# Improving a Predicted Binder to a Winged Helix-Turn-Helix Regulator, One Candidate at a Time

The target is a winged helix-turn-helix transcriptional regulator from Actinomycetes.

Target sequence: MPPVDIAAGPVHVRKAALFRALGSPLRIRVLELLADGEGMTVAQLLAATATEPSTLSSNLAVLRGVGVVVARRSGSSVSYRLTNPSVAGFLRAAREFLLSTLDEDQLLRSDLESELGRSRPADAEVRE

Starting binder sequence: HESPPLTDAEIDEIADKFKEAQENYAKELNNGEEPTDAQKALIEQNTEDLEFFILIHQEANGRAPSEEEIADEALERFEAGTEEFKALQ

The two are predicted to dock like this:
């Protein structure tokens, strides 16, 4: 029976800390990039996020602090990967929730993608 | 380019000094007693975060951060963790 000590406290408190760490578009983007499960070097992350090194460093530290990523140092190179597949599961569930919300508003929003793909100008049916 | 990247040994030396400074502070908070296990974990986390800052900076810029940049980063991480550090005494 493992003790509930250092990172412990009630589960809802630990969940809150986790969600605070996820509450950044940059941190979400980093997790999405890492969701392939193979990891990425810092150079790859800098290129993919187009952020400043100090900004990326601070945000990676936040993610590492709540245990959603792990770092591996290999000489002068550092790479990051998701701690386990459940992290990608969080992202997928959130995406599915957001998509279901958009589906409920589809008369107001879903046609934007249709208009972009079909006609280039908005309201193609009116202008045809 | 300008200053060469720090070697692993140089980074380890910087990390050891930062670790010692944090340990000394924890002892002061603890009235001379050793850091608690929770404080030790925080010290390790802060120290690793400084090491990753240096490595990330070098990977991005191809050169070492200045001594001032390293010191500023160490101080910032220490200050950001101060309340947690005291709570763990």
């Amino acid at each position: 029976m493992p003790p509930v000590d250092i990172a412990a406290g009630p589960v809802h408190v630990r969940k809150a800390a986790l969600f605070r760490a996820l509450g950044s578009p940059l941190r979400i983007r980093v997790l999405e990039l890492l969701a392939d499960g193979e990891g990425m070097t810092v150079a790859q992350l800098l290129a993919a996020t187009a952020t400043e090194p100090s900004t990326l460093s601070s945000n990676l530290a936040v993610l590492r602090g709540v245990g959603v990523v792990v770092a591996r140092r290999s000489g002068s190179s550092v790479s990051y990967r998701l701690t386990n597949p459940s992290v990608a599961g969080f992202l997928r569930a959130a995406r599915e929730f957001l998509l279901s919300t958009l589906d409920e508003d589809q008369l107001l929003r879903s046609d934007l993608e249709s208009e972009l793909g079909r006609s280039r100008p908005a309201d193609a049916e009116v202008r045809e | 380019h300008e200053s060469p990247p720090l070697t692993d040994a140089e980074i380890d030396e910087i990390a050891d000094k930062f670790k010692e400074a944090q340990e000394n502070y924890a002892k002061e908070l603890n009235n001379g007693e050793e850091p608690t296990d929770a404080q030790k974990a925080l010290i390790e986390q802060n120290t690793e975060d400084l090491e990753f800052f240096i490595l990330i900076h070098q990977e991005a810029n191809g050169r070492a951060p200045s001594e001032e940049e390293i010191a500023d980063e160490a101080l910032e991480r220490f200050e950001a963790g101060t309340e947690e550090f005291k709570a763990l005494q």

The structures here are computed models, and every verdict on binding comes from computed interface scores, not from experiment.

## 1. F52->D

F52->D in the binder: likely a far poorer binder than the current lead, which at this point was the starting design. F52 sits on the binder's second helix, where its aromatic ring lay against the target's R64, A71 and V78. With aspartate there, the model no longer settled on a trustworthy placement, so no new contacts can be read. A probable reason is that a small, charged side chain cannot replace the ring's greasy contact with A71 and V78. The starting design remained the lead.

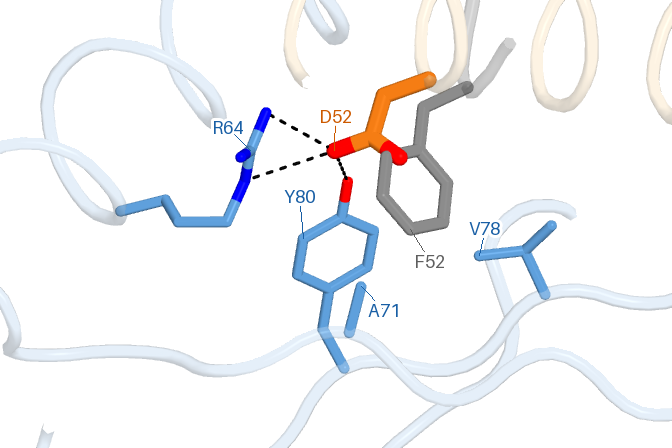
Close-up of F52->D in the binder, with target residues R64, A71, V78 and Y80; the old side chain is gray, the new one orange and the target's residues blue. These views use one predicted model apiece and draw its polar contacts as dashes; the text follows the consensus of the predictions, so the two can differ.

## 2. D12->E, E48->Y, E59->K and A60->V

It would seem that D12->E, E48->Y, E59->K and A60->V together left predicted affinity for the target far lower. In the lead, D12 on helix 1 had no steady contact. The other three sit on helix 2: E48 formed a salt bridge with the target's R64, E59 lay against V42 and its side chain hydrogen-bonded to the backbone of A43, and A60 rested on P53. The new complex was not modelled with confidence. Losing the negative charge that E48 offered to R64 may have contributed, but four replacements arrived together and none can be singled out. The lead was unchanged.

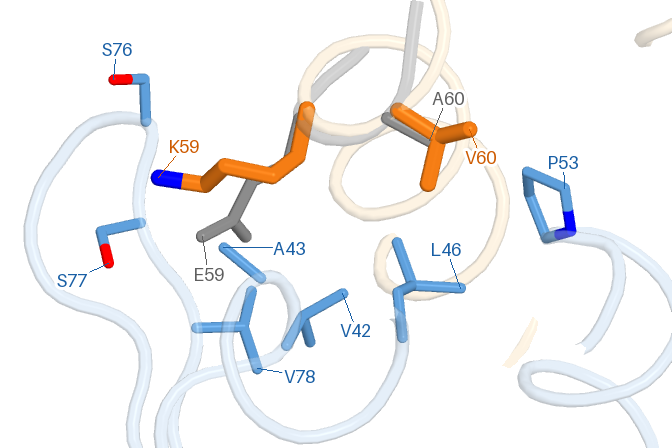
Close-up of E59->K and A60->V in the binder, with the variant laid onto the earlier design's pose and target residues V42, A43, L46, P53, S76, S77 and V78.

## 3. L55->Q

For the binder in complex with the target, the L55->Q variant was predicted to be an affinity-reducing change. L55, on helix 2, had packed against the target's R73 and V78. Glutamine is similar in length but polar, and the model gave no dependable position for it. The likely cost is the loss of a greasy surface beside V78. The starting design was kept.

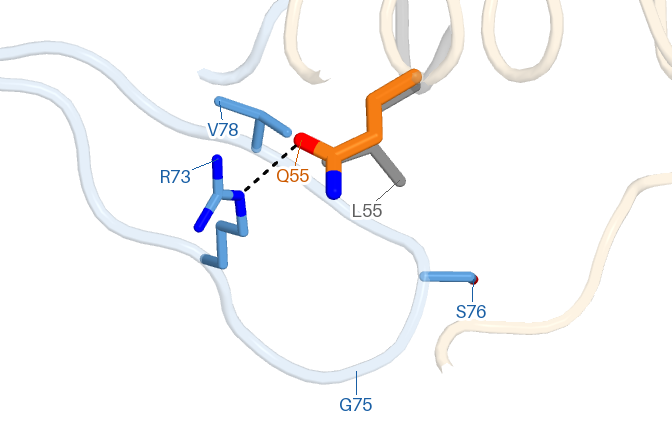
Close-up of L55->Q in the binder, with target residues R73, G75, S76 and V78.

## 4. A60->R

Due to A60->R, the interaction was predicted to be badly undermined. A60 is a small residue near the end of helix 2, and in the lead it sat directly against the target's P53. Arginine is much longer and carries a positive charge. The computed complex lost its reliable arrangement, so where the new side chain would go is unknown. Size is the plainest suspect: a residue already touching P53 may leave little space for a bulky one. The replacement was dropped.

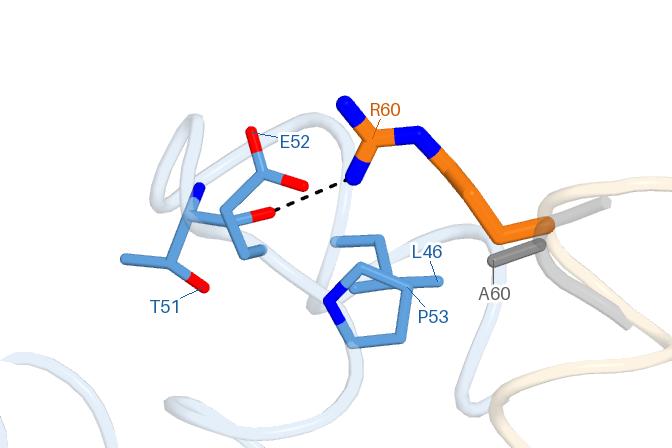
Close-up of A60->R in the binder, with target residues L46, T51, E52 and P53.

## 5. D12->A, F53->L, A60->F and R77->V

D12->A, F53->L, A60->F and R77->V in the binder: likely a far poorer binder than the current lead. D12 had made no steady contact, F53 only grazed the target's S57, and R77 on helix 3 lightly touched S57, S58 and A61. A60 was the one residue of the four with firm packing, against P53. Once again the model offered no pose worth trusting. The large phenylalanine at 60 may have crowded P53, though the shared result cannot prove it. The lead stood.

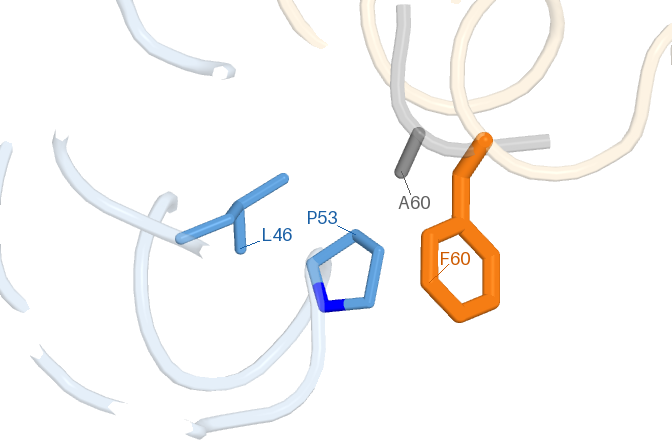
Close-up of A60->F in the binder, with target residues L46 and P53.

## 6. E48->W and F52->L

It would seem that E48->W and F52->L left predicted affinity for the target far lower. These residues are one helical turn apart on helix 2, and both met the target's R64 in the lead: E48 through a salt bridge and packing, F52 through its ring, which also covered A71 and V78. The new arrangement could not be modelled reliably. The pair removed both a negative charge and an aromatic ring from around R64, a plausible source of the loss, but which replacement mattered more is unresolved. The starting design stayed in front.

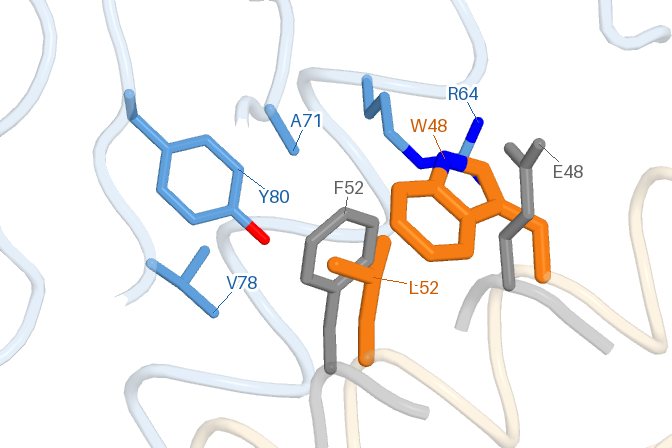
Close-up of F52->L and E48->W in the binder, with target residues R64, A71, V78 and Y80.

## 7. D8->E

For the binder in complex with the target, the D8->E variant was predicted to be an affinity-enhancing change. D8, on helix 1, had formed a salt bridge with the target's R73. The longer E8 kept the negative charge but made only light contact with R73 and G75. Meanwhile the binder's E51 picked up a salt bridge with R73, and E59 lost its hydrogen bond to the backbone of A43. Perhaps the charge pairing with R73 was simply handed from one acid to another; the contacts alone do not explain a gain. D8->E was carried forward, making this design the current lead.

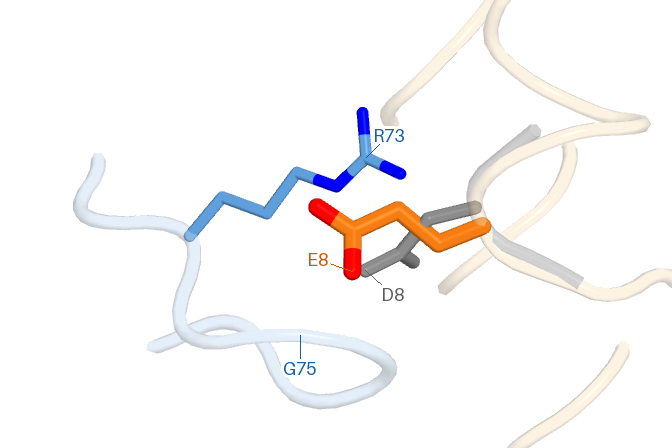
Close-up of D8->E in the binder, with target residues R73 and G75.

## 8. H1->P, Q45->N, E48->K and F52->Y

Due to H1->P, Q45->N, E48->K and F52->Y, the interaction was predicted to be reinforced. H1, in the opening loop, touched nothing steadily before or after. On helix 2, Q45 had only skimmed the target's R64 and G65, whereas N45 hydrogen-bonded to R64 through both its backbone and its side chain. E48 gave up its salt bridge with R64, and K48 merely brushed that residue. Y52 kept the packing of F52 on R64, A71 and V78. The new polar contacts of N45 may have offset the lost charge pair, but the four were never separated. All four were carried forward into a new lead.

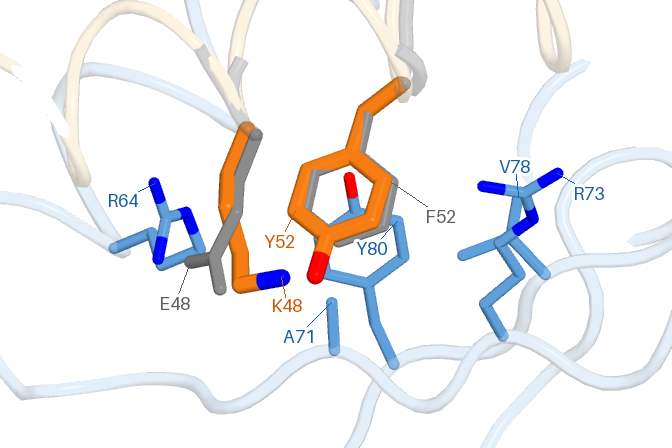
Close-up of F52->Y and E48->K in the binder, with target residues R64, A71, R73, V78 and Y80.

## 9. Y52->H

Y52->H in the binder: likely on par with the current lead. Histidine kept the packing on the target's R64 and V78, lost the contact with A71, and gained a hydrogen bond to Y80. Elsewhere, the binder's E59 came to rest on L46. Histidine is also aromatic, though smaller and more polar than tyrosine, so its gains and losses may roughly have cancelled. The lead kept Y52.

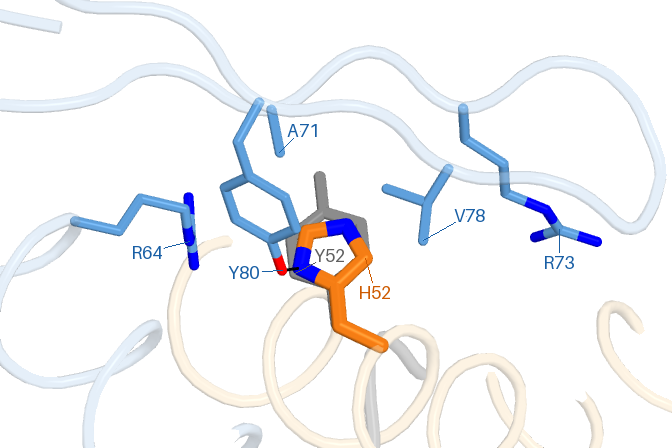
Close-up of Y52->H in the binder, with target residues R64, A71, R73, V78 and Y80.

## 10. A60->L

It would seem that A60->L left predicted affinity for the target far lower. Leucine is greasy, as alanine is, but considerably larger. A60 had packed on the target's P53, and with leucine in its place the model lost confidence in the whole arrangement. Since this side chain carries no charge, bulk is the likelier problem here. A60 was retained.

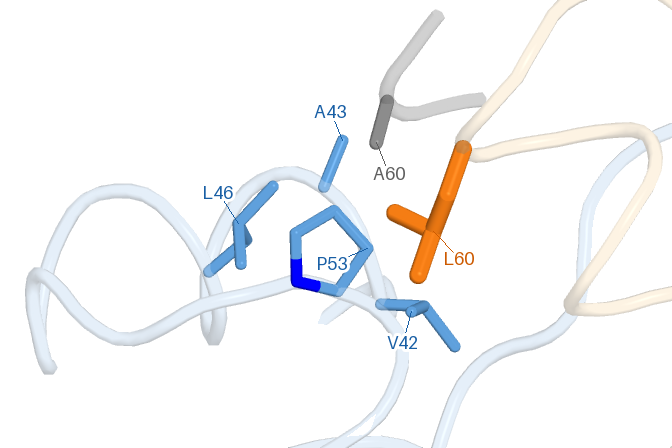
Close-up of A60->L in the binder, with target residues V42, A43, L46 and P53.

## 11. Y52->F

For the binder in complex with the target, the Y52->F variant was predicted to be an affinity-neutral change. The replacement removed only tyrosine's hydroxyl group. F52 packed on the target's R64, A71 and V78 exactly as Y52 had, which suggests that the ring matters here and the hydroxyl adds little. The lead continued with Y52.

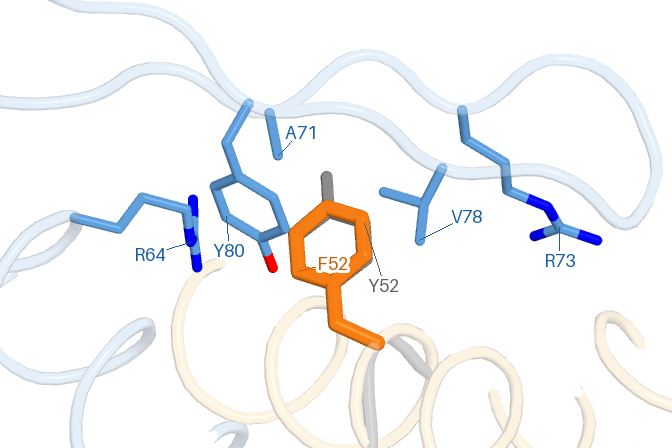
Close-up of Y52->F in the binder, with target residues R64, A71, R73, V78 and Y80.

## 12. D37->E and H57->M

Due to D37->E and H57->M, the interaction was predicted to be reinforced. D37, at the start of helix 2, was away from the target and remained so as glutamate. H57, farther along the same helix, had only glanced off the target's P53, while M57 packed firmly on P53 and S54. Methionine's flexible, greasy side chain is a natural partner for proline, so it probably supplied the gain, though the two were not tested apart. Both were carried forward into the new lead.

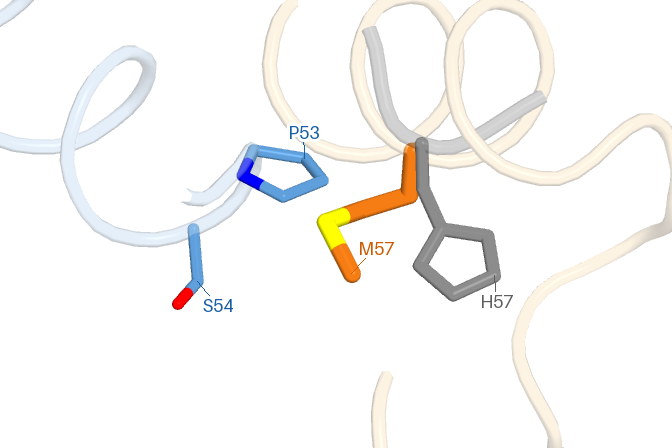
Close-up of H57->M in the binder, with target residues P53 and S54.

## 13. I11->Q, A38->M, N45->W and Y52->I

I11->Q, A38->M, N45->W and Y52->I in the binder: likely on par with the current lead. Many contacts moved. W45 kept its backbone hydrogen bond to the target's R64 and spread over M1, P2 and P3; M38 reached I6; Q11 still just touched R73. I52, however, held only R64, losing A71 and V78. The salt bridges of the binder's D12 and E51 with R73 also disappeared. New greasy contact near the target's first residues may have paid for those losses. The lead was left as it was.

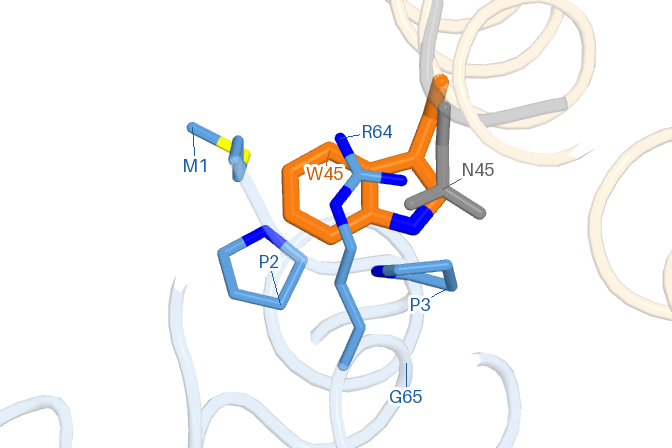
Close-up of N45->W in the binder, with target residues M1, P2, P3, R64 and G65.

## 14. E8->D, N45->F, D49->E and E51->A

It would seem that E8->D, N45->F, D49->E and E51->A left predicted affinity for the target lower. D8 regained a salt bridge with the target's R73, but A51 gave one up. F45 lost both hydrogen bonds to R64 and packed on G65 instead. E49 matched D49, packing on A61 and pairing with R64. E59 gained hydrogen bonds to the backbones of A43 and V78, while L55 lost S76. The missing polar contacts at 45 may have weighed most, but the mixture hides each share. None of the four was kept.

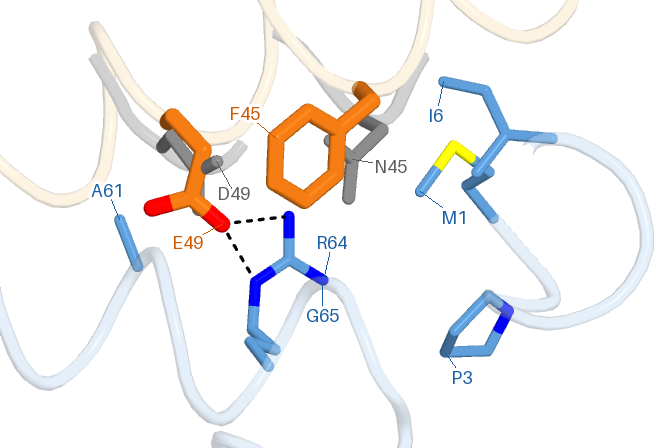
Close-up of N45->F and D49->E in the binder, with target residues M1, P3, I6, A61, R64 and G65.

## 15. Y52->W and E59->I

For the binder in complex with the target, the Y52->W, E59->I variant was predicted to be a strongly affinity-reducing change. W52 kept every contact of Y52 and added R73. I59 still met the target's V42 and gained V78, but lost A43. The binder's D12 also lost its salt bridge with R73, and L55 its contact with S76. Greater contact at 52 did not rescue the pair, and the listed contacts do not fully account for so large a drop. The lead remained in place.

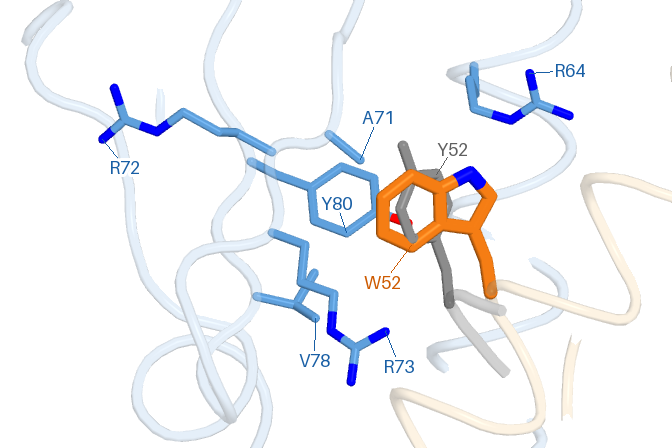
Close-up of Y52->W in the binder, with target residues R64, A71, R72, R73, V78 and Y80.

## 16. E84->N

Due to E84->N, the interaction was predicted to be undisturbed. E84 lies on helix 3 and had no steady contact with the target, and neither did N84. The replacement removed a negative charge, but apparently too far from any partner to matter. E84 stayed in the lead.

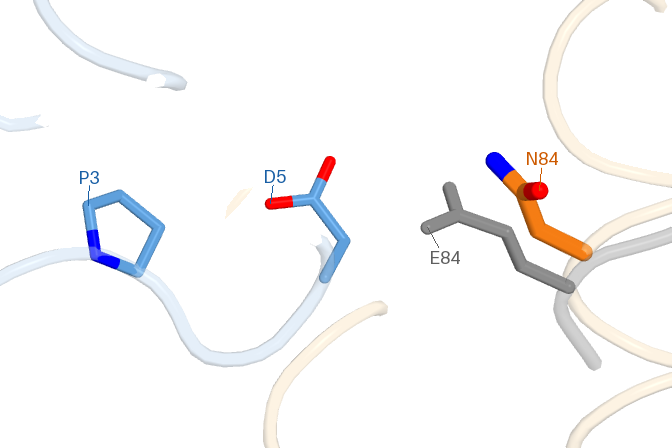
Close-up of E84->N in the binder, with target residues P3 and D5.

## 17. I56->L

I56->L in the binder: likely on par with the current lead. I56, in the middle of the helix 2 contact surface, packed on the target's V42, P53 and S57. Leucine held all three and added the target's own L56. The two side chains are equally greasy and nearly the same size, which probably explains the tie. The lead kept isoleucine.

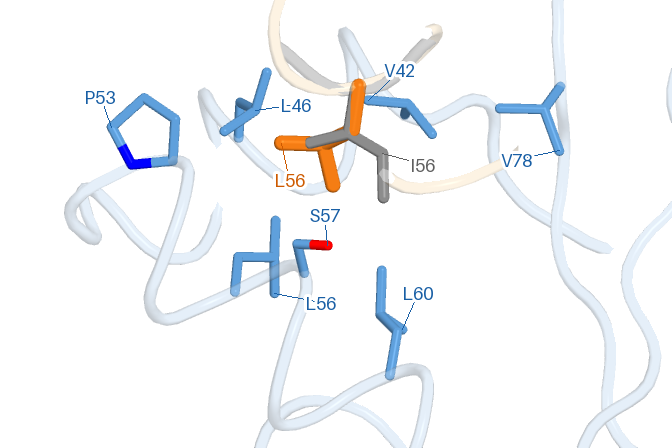
Close-up of I56->L in the binder, with target residues V42, L46, P53, L56, S57, L60 and V78.

## 18. Y52->M and M57->Y

It would seem that Y52->M and M57->Y left predicted affinity for the target far lower. M52 held on to V78 but let go of R64 and A71. Y57 only skimmed P53 and lost S54, where M57 had packed on both. Weaker packing at two places along helix 2 is a reasonable explanation, though the pair does not show which loss counted more. The lead from candidate 12 was therefore the overall best, predicted to be far better than the starting design.

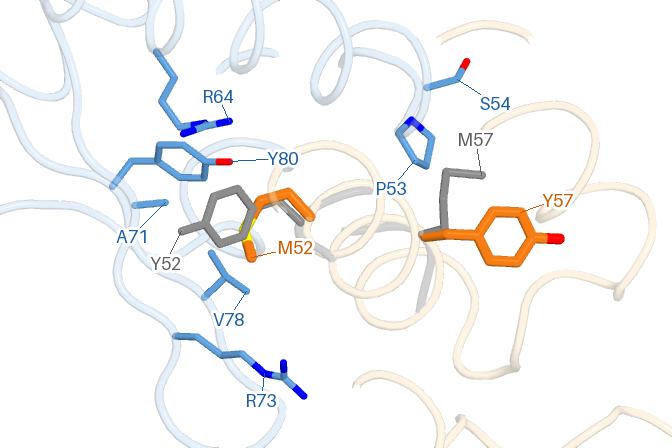
Close-up of Y52->M and M57->Y in the binder, with target residues P53, S54, R64, A71, R73, V78 and Y80.

Final binder sequence: PESPPLTEAEIDEIADKFKEAQENYAKELNNGEEPTEAQKALIENNTKDLEYFILIMQEANGRAPSEEEIADEALERFEAGTEEFKALQ

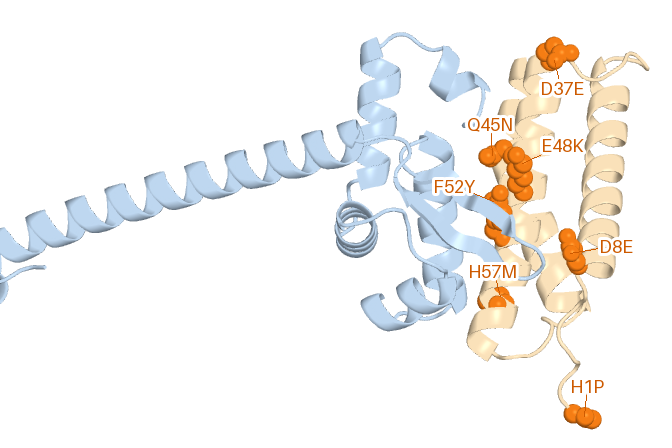
The whole final complex, with the target in pale blue, the binder in pale orange, and the side chains that differ from the start as orange spheres.

## What this target wants from a binder

The predictions favor a binder whose second helix carries most of the interface. Position 52 should offer a ring to the target's R64, A71 and V78: phenylalanine, tyrosine and histidine scored alike, while aspartate failed badly. Isoleucine survived in one mixed candidate; leucine, methionine and tryptophan appeared only in losing pairs, so their own effects are unsettled.

Position 60 should stay small beside P53. Arginine and leucine each failed alone, and valine and phenylalanine failed in company. Position 55 favors greasy leucine over glutamine, and position 56 accepts isoleucine or leucine. Methionine at 57 suits P53 and S54, with the caution that it arrived alongside another replacement.

The target's arginines welcome acids: D49 pairs with R64, and D12 and E51 with R73. At position 8, glutamate was favored over aspartate even without a firm salt bridge. Asparagine at 45 adds hydrogen bonds to R64, and lysine at 48 is tolerated in that setting, though neither was tested alone. E59 is best left in place, since both candidates that replaced it fell far behind, albeit with other changes.

Above all, the predictions advise against bulk at 60, polarity at 55 and a small charged residue at 52.